The target was a death domain-containing protein from the sponge Amphimedon queenslandica.

Target sequence: MFSSSTPPSPLDSSPREDLWAEWLEPLTKWQTFGLFLPGIKQKDIDKIEEDKTGVESRKMGLWTKWTGVYPPGTWTDVISALKRLKENALAADIEERLRKGKVFEIKSETLKGGRIIGAT

The starting binder was an antibody Fv: VH: EVQLVESGGGLVKPGGSLRLSCAASGFTLSDSVMNWVRQAPGKGLEWVGRILKKGSDDPTDYAAPVKGRFTISRDDSKNTLYLQMNSLKSEDTAVYYCTTIGWDFFTNRLRNYWGQGTLVTVSS VL: QSVLTQPPSVSGAPGQRVTISCTGSSSNSALGLRLYWYQQLPGTAPKLIIYGSSTRLSGVPDRFSASKSGPSASLAITGLQAEDEADYYCQSYDVDVDVVMVFGTGTKVTVL

Co-folded model of the target and the binder:
Amino acid sequence: MFSSSTPPSPLDSSPREDLWAEWLEPLTKWQTFGLFLPGIKQKDIDKIEEDKTGVESRKMGLWTKWTGVYPPGTWTDVISALKRLKENALAADIEERLRKGKVFEIKSETLKGGRIIGAT
Amino acid sequence: EVQLVESGGGLVKPGGSLRLSCAASGFTLSDSVMNWVRQAPGKGLEWVGRILKKGSDDPTDYAAPVKGRFTISRDDSKNTLYLQMNSLKSEDTAVYYCTTIGWDFFTNRLRNYWGQGTLVTVSS
Amino acid sequence: QSVLTQPPSVSGAPGQRVTISCTGSSSNSALGLRLYWYQQLPGTAPKLIIYGSSTRLSGVPDRFSASKSGPSASLAITGLQAEDEADYYCQSYDVDVDVVMVFGTGTKVTVL
Repeated sequence: MFSSSTPPSPLDSSPREDLWAEWLEPLTKWQTFGLFLPGIKQKDIDKIEEDKTGVESRKMGLWTKWTGVYPPGTWTDVISALKRLKENALAADIEERLRKGKVFEIKSETLKGGRIIGAT
Repeated sequence: EVQLVESGGGLVKPGGSLRLSCAASGFTLSDSVMNWVRQAPGKGLEWVGRILKKGSDDPTDYAAPVKGRFTISRDDSKNTLYLQMNSLKSEDTAVYYCTTIGWDFFTNRLRNYWGQGTLVTVSS
Repeated sequence: QSVLTQPPSVSGAPGQRVTISCTGSSSNSALGLRLYWYQQLPGTAPKLIIYGSSTRLSGVPDRFSASKSGPSASLAITGLQAEDEADYYCQSYDVDVDVVMVFGTGTKVTVL
């Protein structure tokens, strides 16, 4: 029986929805970013673009598709994709947040607006 | 507690058919990507195929040696995964496992479950 | 060709260190980003022990570790014990065509 007392390395954890939204907010080239994620193909990008409007909604559609079919996507995959896209400043910012253990922090807005996700 | 229990293995003649079941308890199969993996006696692990989460486009895929002969399906009401094996060959003789790897956002942990396996022997 | 190659066997005396390599085809760096390591004791189903860079599953002793160096990944077992005698597999995903599991060829660890 596995227990919850041994947390994963931040790089080996899967991006929680709220952190994905917050940490990738500066990203605008979401189509190419998505194509660099393992398991995402052009047809997925086309469908998200057809079904969603606006960069933020499309980035969340990408999260839903990627985490729904690729078991499991990790922050390592995100960092690799950003570096291939030459978004090196954003990649470094996310690496720093991961190193500081930010993946385990509970945001006050998360508590106020809904259930804690991925904490416990 | 989570369990995966395979059943339906047995002796079958070449060209025959067999349906394996993988009953899950403690989690919802349709929320998971499920795999079939086999292991011939004394040999290594070999991926057979998988089925994606409910609602996925083009949800199944298979290894080349079994494509066209094996079909994976799921019955959500019974929380049970199936492997239909047709046109069986001696090289299909193996222990068959169902397994899953997934991320649980509530526990922030990787989930990995394996059944105990069920033996399929294809012999005249 | 998505093949993960492992040595067929490695051995060591109790207390020693052994390592098990896992080498992919020409796309080694992509495979090295995401690896899973399984232990299979005789007569049992495989058990996931480590994934990613070095995340051990609960209950796995810290004498098991994993690393990546360039095109290769490895599993290391230090302080080798009789109970470690098993078959070990690396596993990754081939994502170029479909998302499919690829298992390594397997390594038998023998404790002398």

The site lay mostly on target loops: the stretch from P7 to R16, the segment around Y70, P71 and P72, and a patch at P38 and K41. Neighboring helices contributed W63 and D77. Residues are numbered sequentially along each chain, not by an antibody scheme. All structures and binding outcomes here were computed, not measured.

## Mutant 1: heavy-chain R109L and L110G

In CDR-H3, R109 rested against target P7 and P8, and L110 against target P72. Against the starting design, the R109L/L110G mutant lost on predicted affinity.

L109 kept only P8, and G110 had no stable contact. The binder shifted, and heavy-chain F105 lost target S14, P15 and R16. Glycine may have loosened the loop, although neither substitution was tested alone.

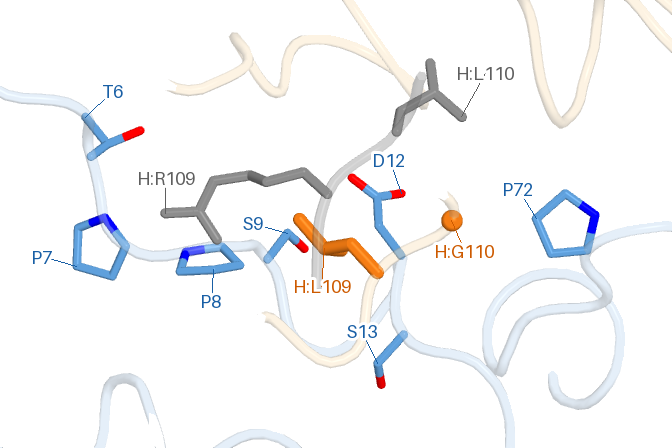
Heavy-chain R109L and L110G are shown near target P7, P8 and P72, with old side chains gray, new ones orange and target residues blue. Here and below, any dashes link polar atoms that lie close in one sampled model; the text follows the consensus of the predictions, so the two can differ.

## Mutant 2: heavy-chain I101F, light-chain Y93T

Heavy-chain I101 grazed target P71 and P72, while light-chain Y93 hydrogen-bonded to the P71 backbone. Together, I101F and Y93T were predicted to reduce affinity.

F101 lay against P72 and T93 against target Y70, and CDR-H3 gained contacts with target L111 and I117. These gains may not have repaid the loss of the tyrosine side chain.

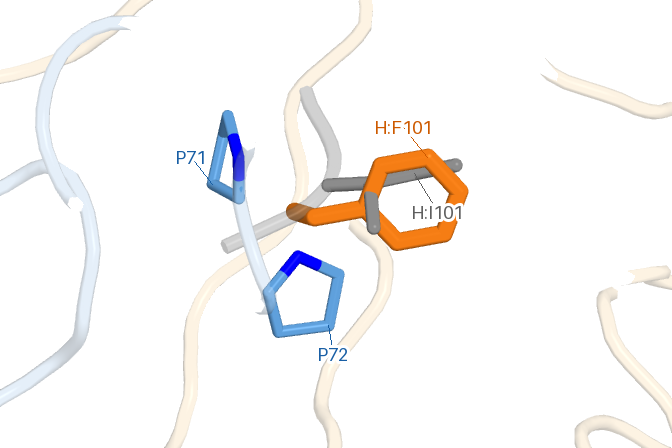
Heavy-chain I101F is shown beside target P71 and P72.

## Mutant 3: heavy-chain S56V and R109E

S56, in CDR-H2, had no lasting contact, while R109 touched target P7 and P8. The S56V/R109E mutant showed essentially unchanged predicted binding.

V56 reached target K65 and G68, and E109 left both prolines. A gain and a loss may have cancelled, or neither mattered much.

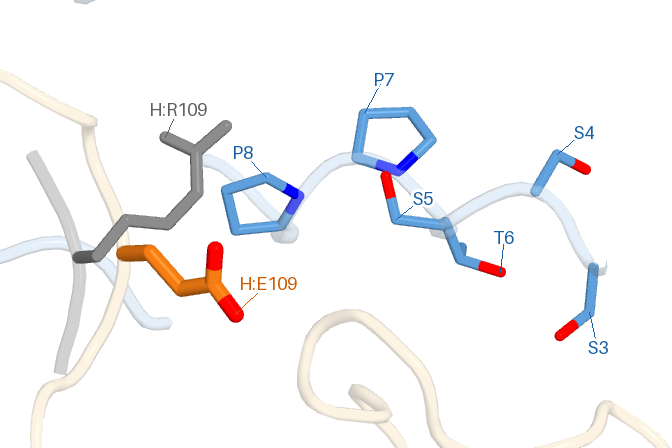
Heavy-chain R109E is shown with target S3 through P8.

## Mutant 4: heavy-chain L52M, light-chain V95I

Heavy-chain L52 brushed target V69, and light-chain V95 sat against target P38 and Y70. For L52M with V95I, modelled binding was steady.

M52 packed against V69, while I95 moved to target G39 and made a backbone hydrogen bond to K41. Light-chain D98 gained a salt bridge with target K43, but heavy-chain V33 lost target P71, and heavy-chain D57 approached the like-charged target D51. The changes apparently balanced.

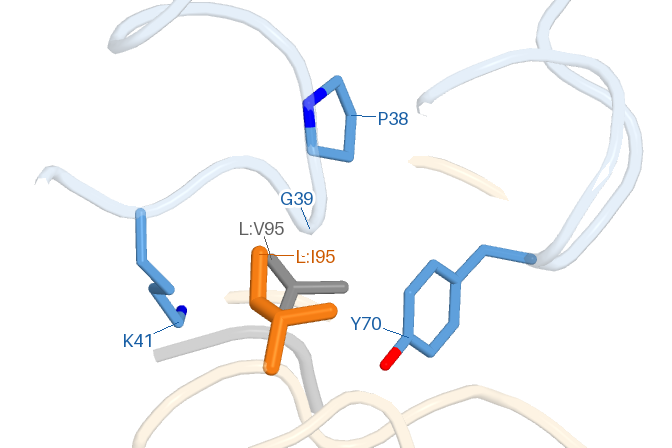
Light-chain V95I is shown among target P38, G39, K41 and Y70.

## Mutant 5: light-chain V97D

V97, in CDR-L3, hydrogen-bonded through its backbone to target K41. Against the starting design, still the best design so far, V97D tied on predicted affinity.

D97 held no stable contact, heavy-chain V33 lost target P71, and light-chain V95 lost target P38. Those interactions seemed to count for little.

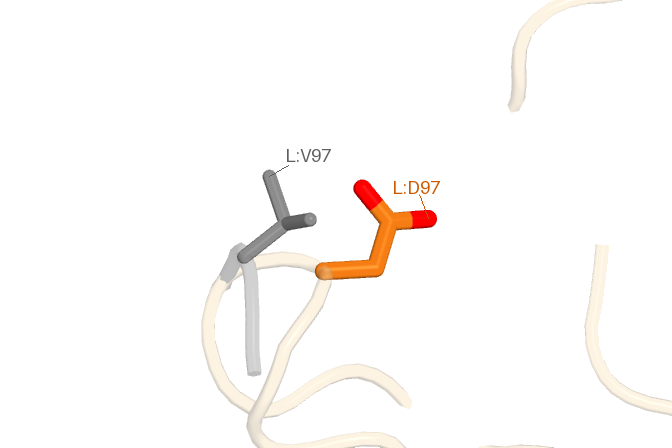
Light-chain V97D is shown with no target residue close enough to draw.

## Mutant 6: heavy-chain L52Q and R109H, light-chain T55F and Y93Q

Light-chain T55 touched target P8 and hydrogen-bonded to D12 and the S9 backbone, while light-chain Y93 bonded to target P71. Heavy-chain L52 grazed target V69, and R109 met target P7 and P8. The four substitutions were predicted to reduce affinity greatly.

F55 lay against P8 and D12 without hydrogen bonds, H109 disengaged, and both glutamines made only glancing contacts. Losing several polar interactions at once probably contributed.

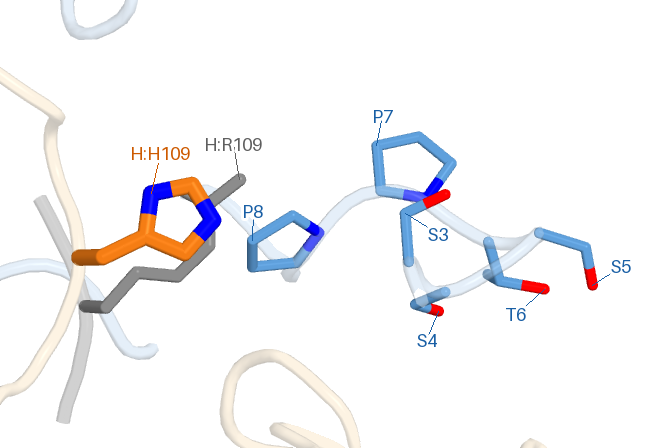
Heavy-chain R109H is shown with target S3 through P8.

## Mutant 7: heavy-chain F105H, light-chain S54V, Y93T and V97A

Heavy-chain F105 nestled among target S14, P15, R16 and W63. Light-chain S54 skimmed target D12, and light-chain Y93 and V97 hydrogen-bonded to target P71 and K41, respectively. The mutant showed far poorer predicted binding.

The complex could not be modelled reliably, so no new contacts could be read. A more polar ring at heavy-chain 105 and no ring at light-chain 93 were plausible causes, but neither was isolated.

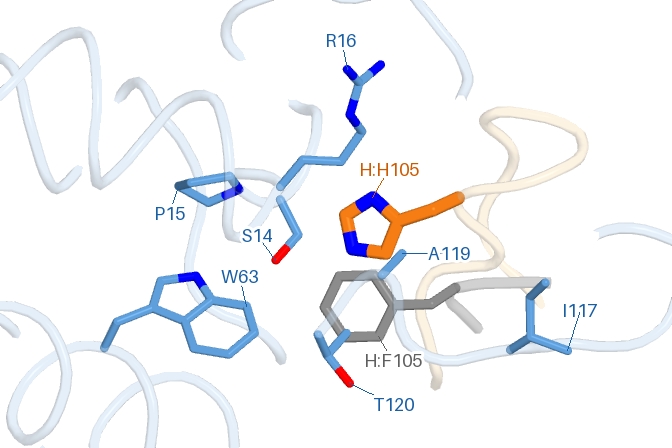
Heavy-chain F105H is shown near target S14, P15, R16 and W63.

## Mutant 8: heavy-chain I101L, F105Y and F106S, light-chain T55S

Heavy-chain I101 grazed target P71 and P72, F105 lay against target S14 to R16 and W63, and F106 had no stable partner. Light-chain T55 engaged target P8, S9 and D12. For this mutant, predicted binding was higher, and all four substitutions were carried forward.

Y105 kept the ring's packing and added a hydrogen bond to S14, while S55 kept only the bond to D12. L101 remained marginal and S106 unengaged. Adding a hydroxyl without sacrificing aromatic contact was an attractive explanation, but the credit belonged to the set.

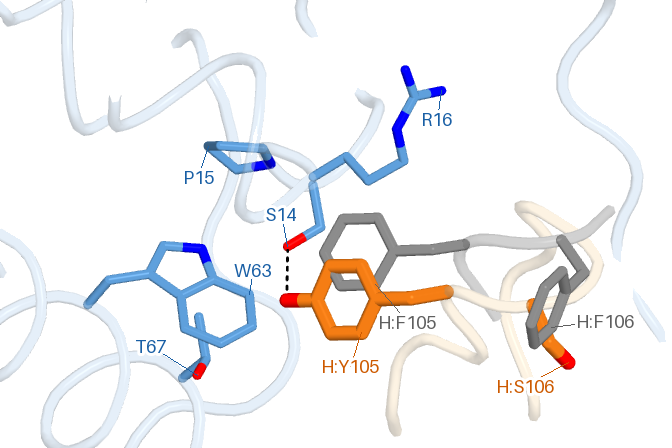
Heavy-chain F105Y and F106S are shown near target S14, P15, R16 and W63.

## Mutant 9: light-chain G32E and V97D

G32, in CDR-L1, had no lasting contact, and V97 now only brushed target K41. Against the best design so far, G32E/V97D won on predicted affinity, and both were kept.

Neither new residue gained a contact, but the binder shifted and light-chain D98 formed a salt bridge with target K43. Extra negative charge may have suited this lysine-bearing patch. Since V97D alone had tied earlier, the gain presumably depended on G32E or the altered background.

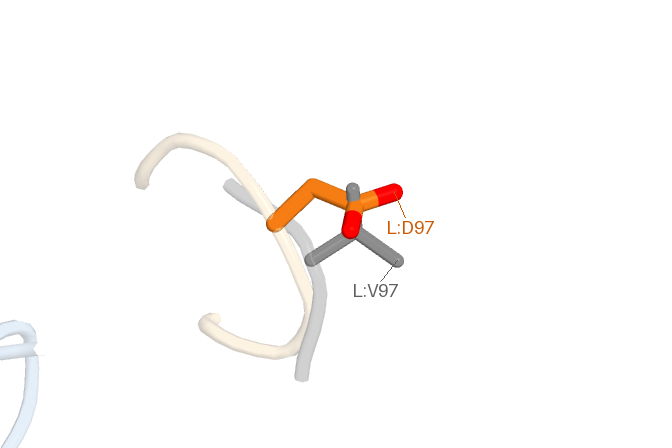
Light-chain V97D is shown without any target residue in drawing range.

## Mutant 10: light-chain Y93F

Y93 leaned on target Y70 and hydrogen-bonded to the P71 backbone. Y93F was predicted to preserve affinity and was not adopted.

F93 kept Y70 but lost the hydrogen bond, and the salt bridge from light-chain D98 to target K43 disappeared. Light-chain R56 reached target T6. The ring seemed to matter more than its hydroxyl, consistent with the poorer mutants carrying threonine or glutamine here.

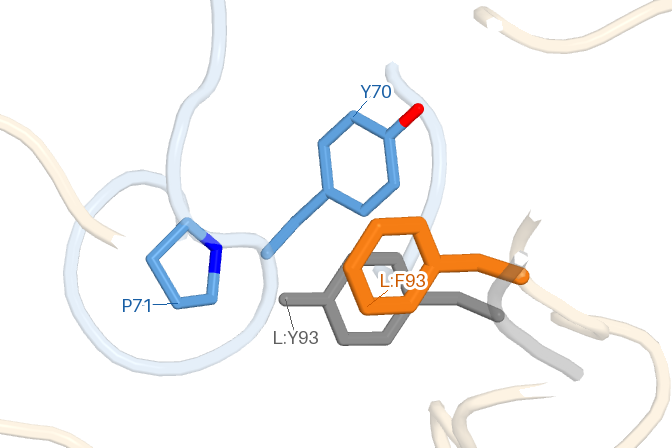
Light-chain Y93F is shown beside target Y70 and P71.

## Mutant 11: light-chain Y36V and Y51N

Y36, in CDR-L1, skimmed target P72, and the framework residue Y51 rested on target D12 and I106. The Y36V/Y51N mutant showed much poorer computed binding.

The binder took a different pose, with V36 against target P71 and N51 disengaged. Removing two large rings may have undermined the shape of the binding surface.

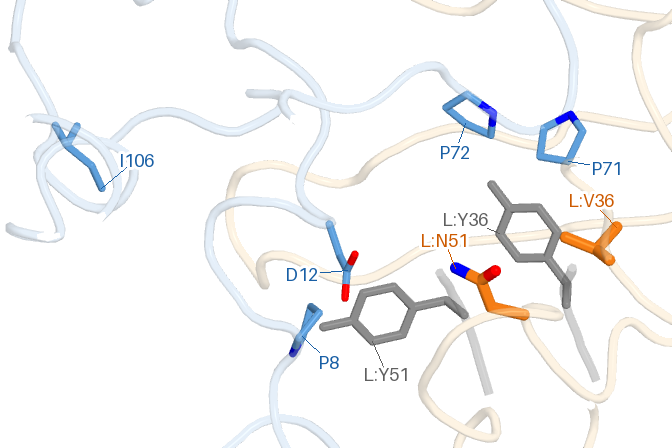
Light-chain Y51N and Y36V are shown with target D12, P71, P72 and I106.

## Mutant 12: heavy-chain L52E, K53R and W103D, light-chain R34I

Heavy-chain L52 touched target V69, K53 grazed target T67 and G68, and W103 spanned target S13, S14, P72 and I106. Light-chain R34 hydrogen-bonded to target P72 and T74 and formed a salt bridge with D77. For this mutant, predicted binding was far lower.

E52 paired with target K65 and R53 bonded to T67, but D103 lost contact and I34 merely touched P72. Heavy-chain Y105 also lost target S14 and R16. The new polar contacts probably could not replace tryptophan's broad surface and arginine's bonding network.

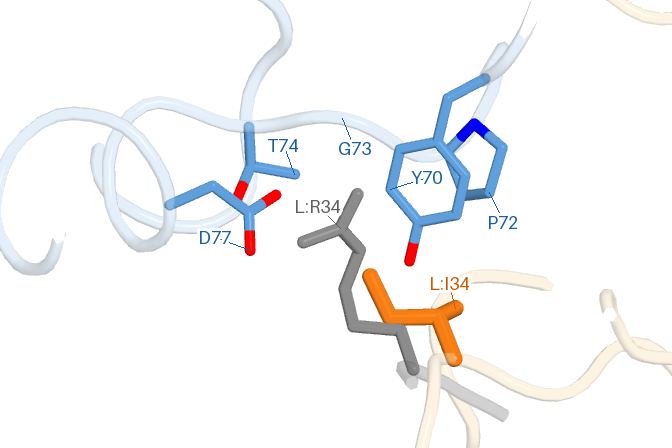
Light-chain R34I is shown near target P72, T74 and D77.

## Mutant 13: heavy-chain D57G, R109K and Y113F, light-chain D98M

Heavy-chain D57 and light-chain D98 formed salt bridges with target K47 and K43, respectively. Heavy-chain R109 sat near target K107, and Y113 against target E109. Against the best design so far, the mutant lost heavily on predicted affinity.

All three new heavy-chain residues lacked stable contacts, while M98 settled on target P38 and G39. Removing two acids that faced lysines may have been costly, though their share could not be separated.

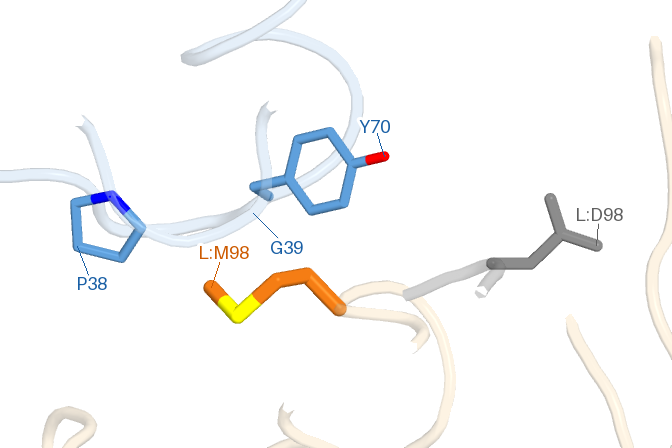
Light-chain D98M is shown with target P38, G39 and Y70.

## Mutant 14: light-chain Y51I

Y51 lay against target D12 and I106. Compared with the best design so far, Y51I was predicted to enhance affinity, and it was carried forward.

I51 itself had no stable contact. The binder shifted, and heavy-chain R50 gained a hydrogen bond to the target V69 backbone. Heavy-chain L110 lost target P72, and light-chain D98 and V99 lost target K43 and V69. The contacts did not readily explain the gain, which may have come from reseating the binder.

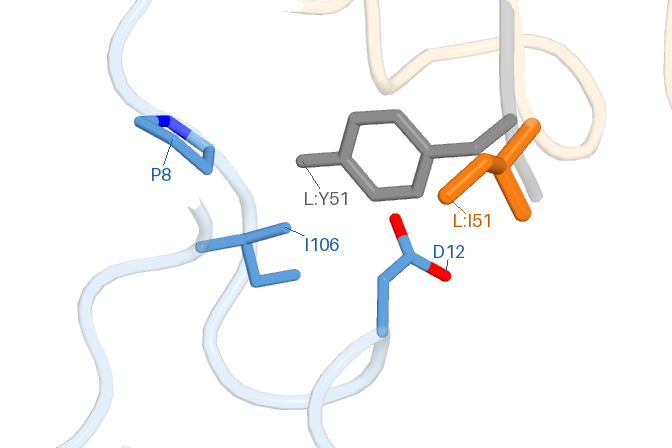
Light-chain Y51I is shown with target P8, D12 and I106.

## Mutant 15: heavy-chain R111F, light-chain I51Y

Neither heavy-chain R111 nor light-chain I51 had a lasting target contact. The R111F/I51Y mutant showed about the same predicted binding and was not adopted.

Y51 regained target D12, and CDR-H3 picked up target P7, P8 and P72, although F111 stayed unengaged. Restoring tyrosine might have been expected to hurt, so either R111F compensated or isoleucine's advantage depended on context.

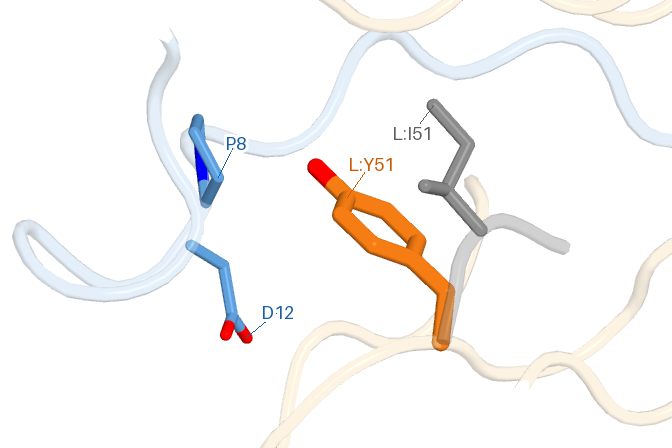
Light-chain I51Y is shown near target P8 and D12.

## Mutant 16: heavy-chain L52I, R109H and N112D, light-chain R56V

Heavy-chain L52 touched target V69, R109 lay against target K107, and N112 skimmed target E109 to L111. Light-chain R56 hydrogen-bonded to target T6. For this mutant, modelled binding was much lower.

The pose was different: I52 moved to target G68, H109 and D112 disengaged, and V56 met target S5 and made a backbone bond with T6. The contacts singled out no one cause.

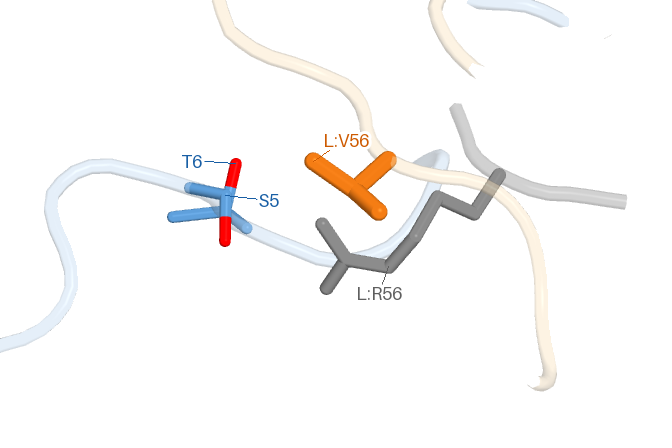
Light-chain R56V is shown beside target S5 and T6.

## The final design

Mutant 14 was best overall, with a confidently modelled interface and far better predicted binding than the start. It carried heavy-chain I101L, F105Y and F106S, and light-chain G32E, Y51I, T55S and V97D.

Final sequence: VH: EVQLVESGGGLVKPGGSLRLSCAASGFTLSDSVMNWVRQAPGKGLEWVGRILKKGSDDPTDYAAPVKGRFTISRDDSKNTLYLQMNSLKSEDTAVYYCTTLGWDYSTNRLRNYWGQGTLVTVSS VL: QSVLTQPPSVSGAPGQRVTISCTGSSSNSALELRLYWYQQLPGTAPKLIIIGSSSRLSGVPDRFSASKSGPSASLAITGLQAEDEADYYCQSYDVDDDVVMVFGTGTKVTVL

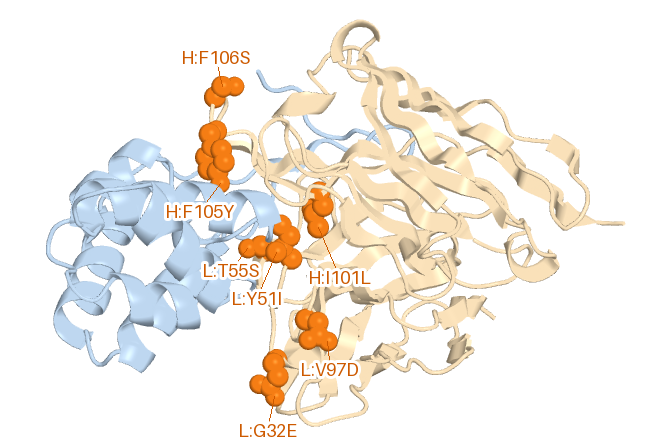
The final complex is shown with the target pale blue, the binder pale orange and side chains that differ from the start as orange spheres.

## What the target wanted

The predictions favored large aromatics at heavy-chain 103 and 105, covering target S13 to R16, W63 and I106, with tyrosine at 105 adding a hydrogen bond. Around target Y70 to D77, they favored an aromatic ring at light-chain 93, its hydroxyl optional, and arginine at light-chain 34. A small hydroxyl side chain at light-chain 55 suited target D12. Most of these preferences were inferred from combined substitutions; only isoleucine at light-chain 51 improved predicted binding by itself.

Acidic residues facing target K41, K43 and K47 also appeared favorable, although the K43 salt bridge alone was dispensable. The predictions argued against replacing the central aromatics with small or polar residues, and against removing several hydrogen bonds or salt bridges together, even when new contacts formed elsewhere.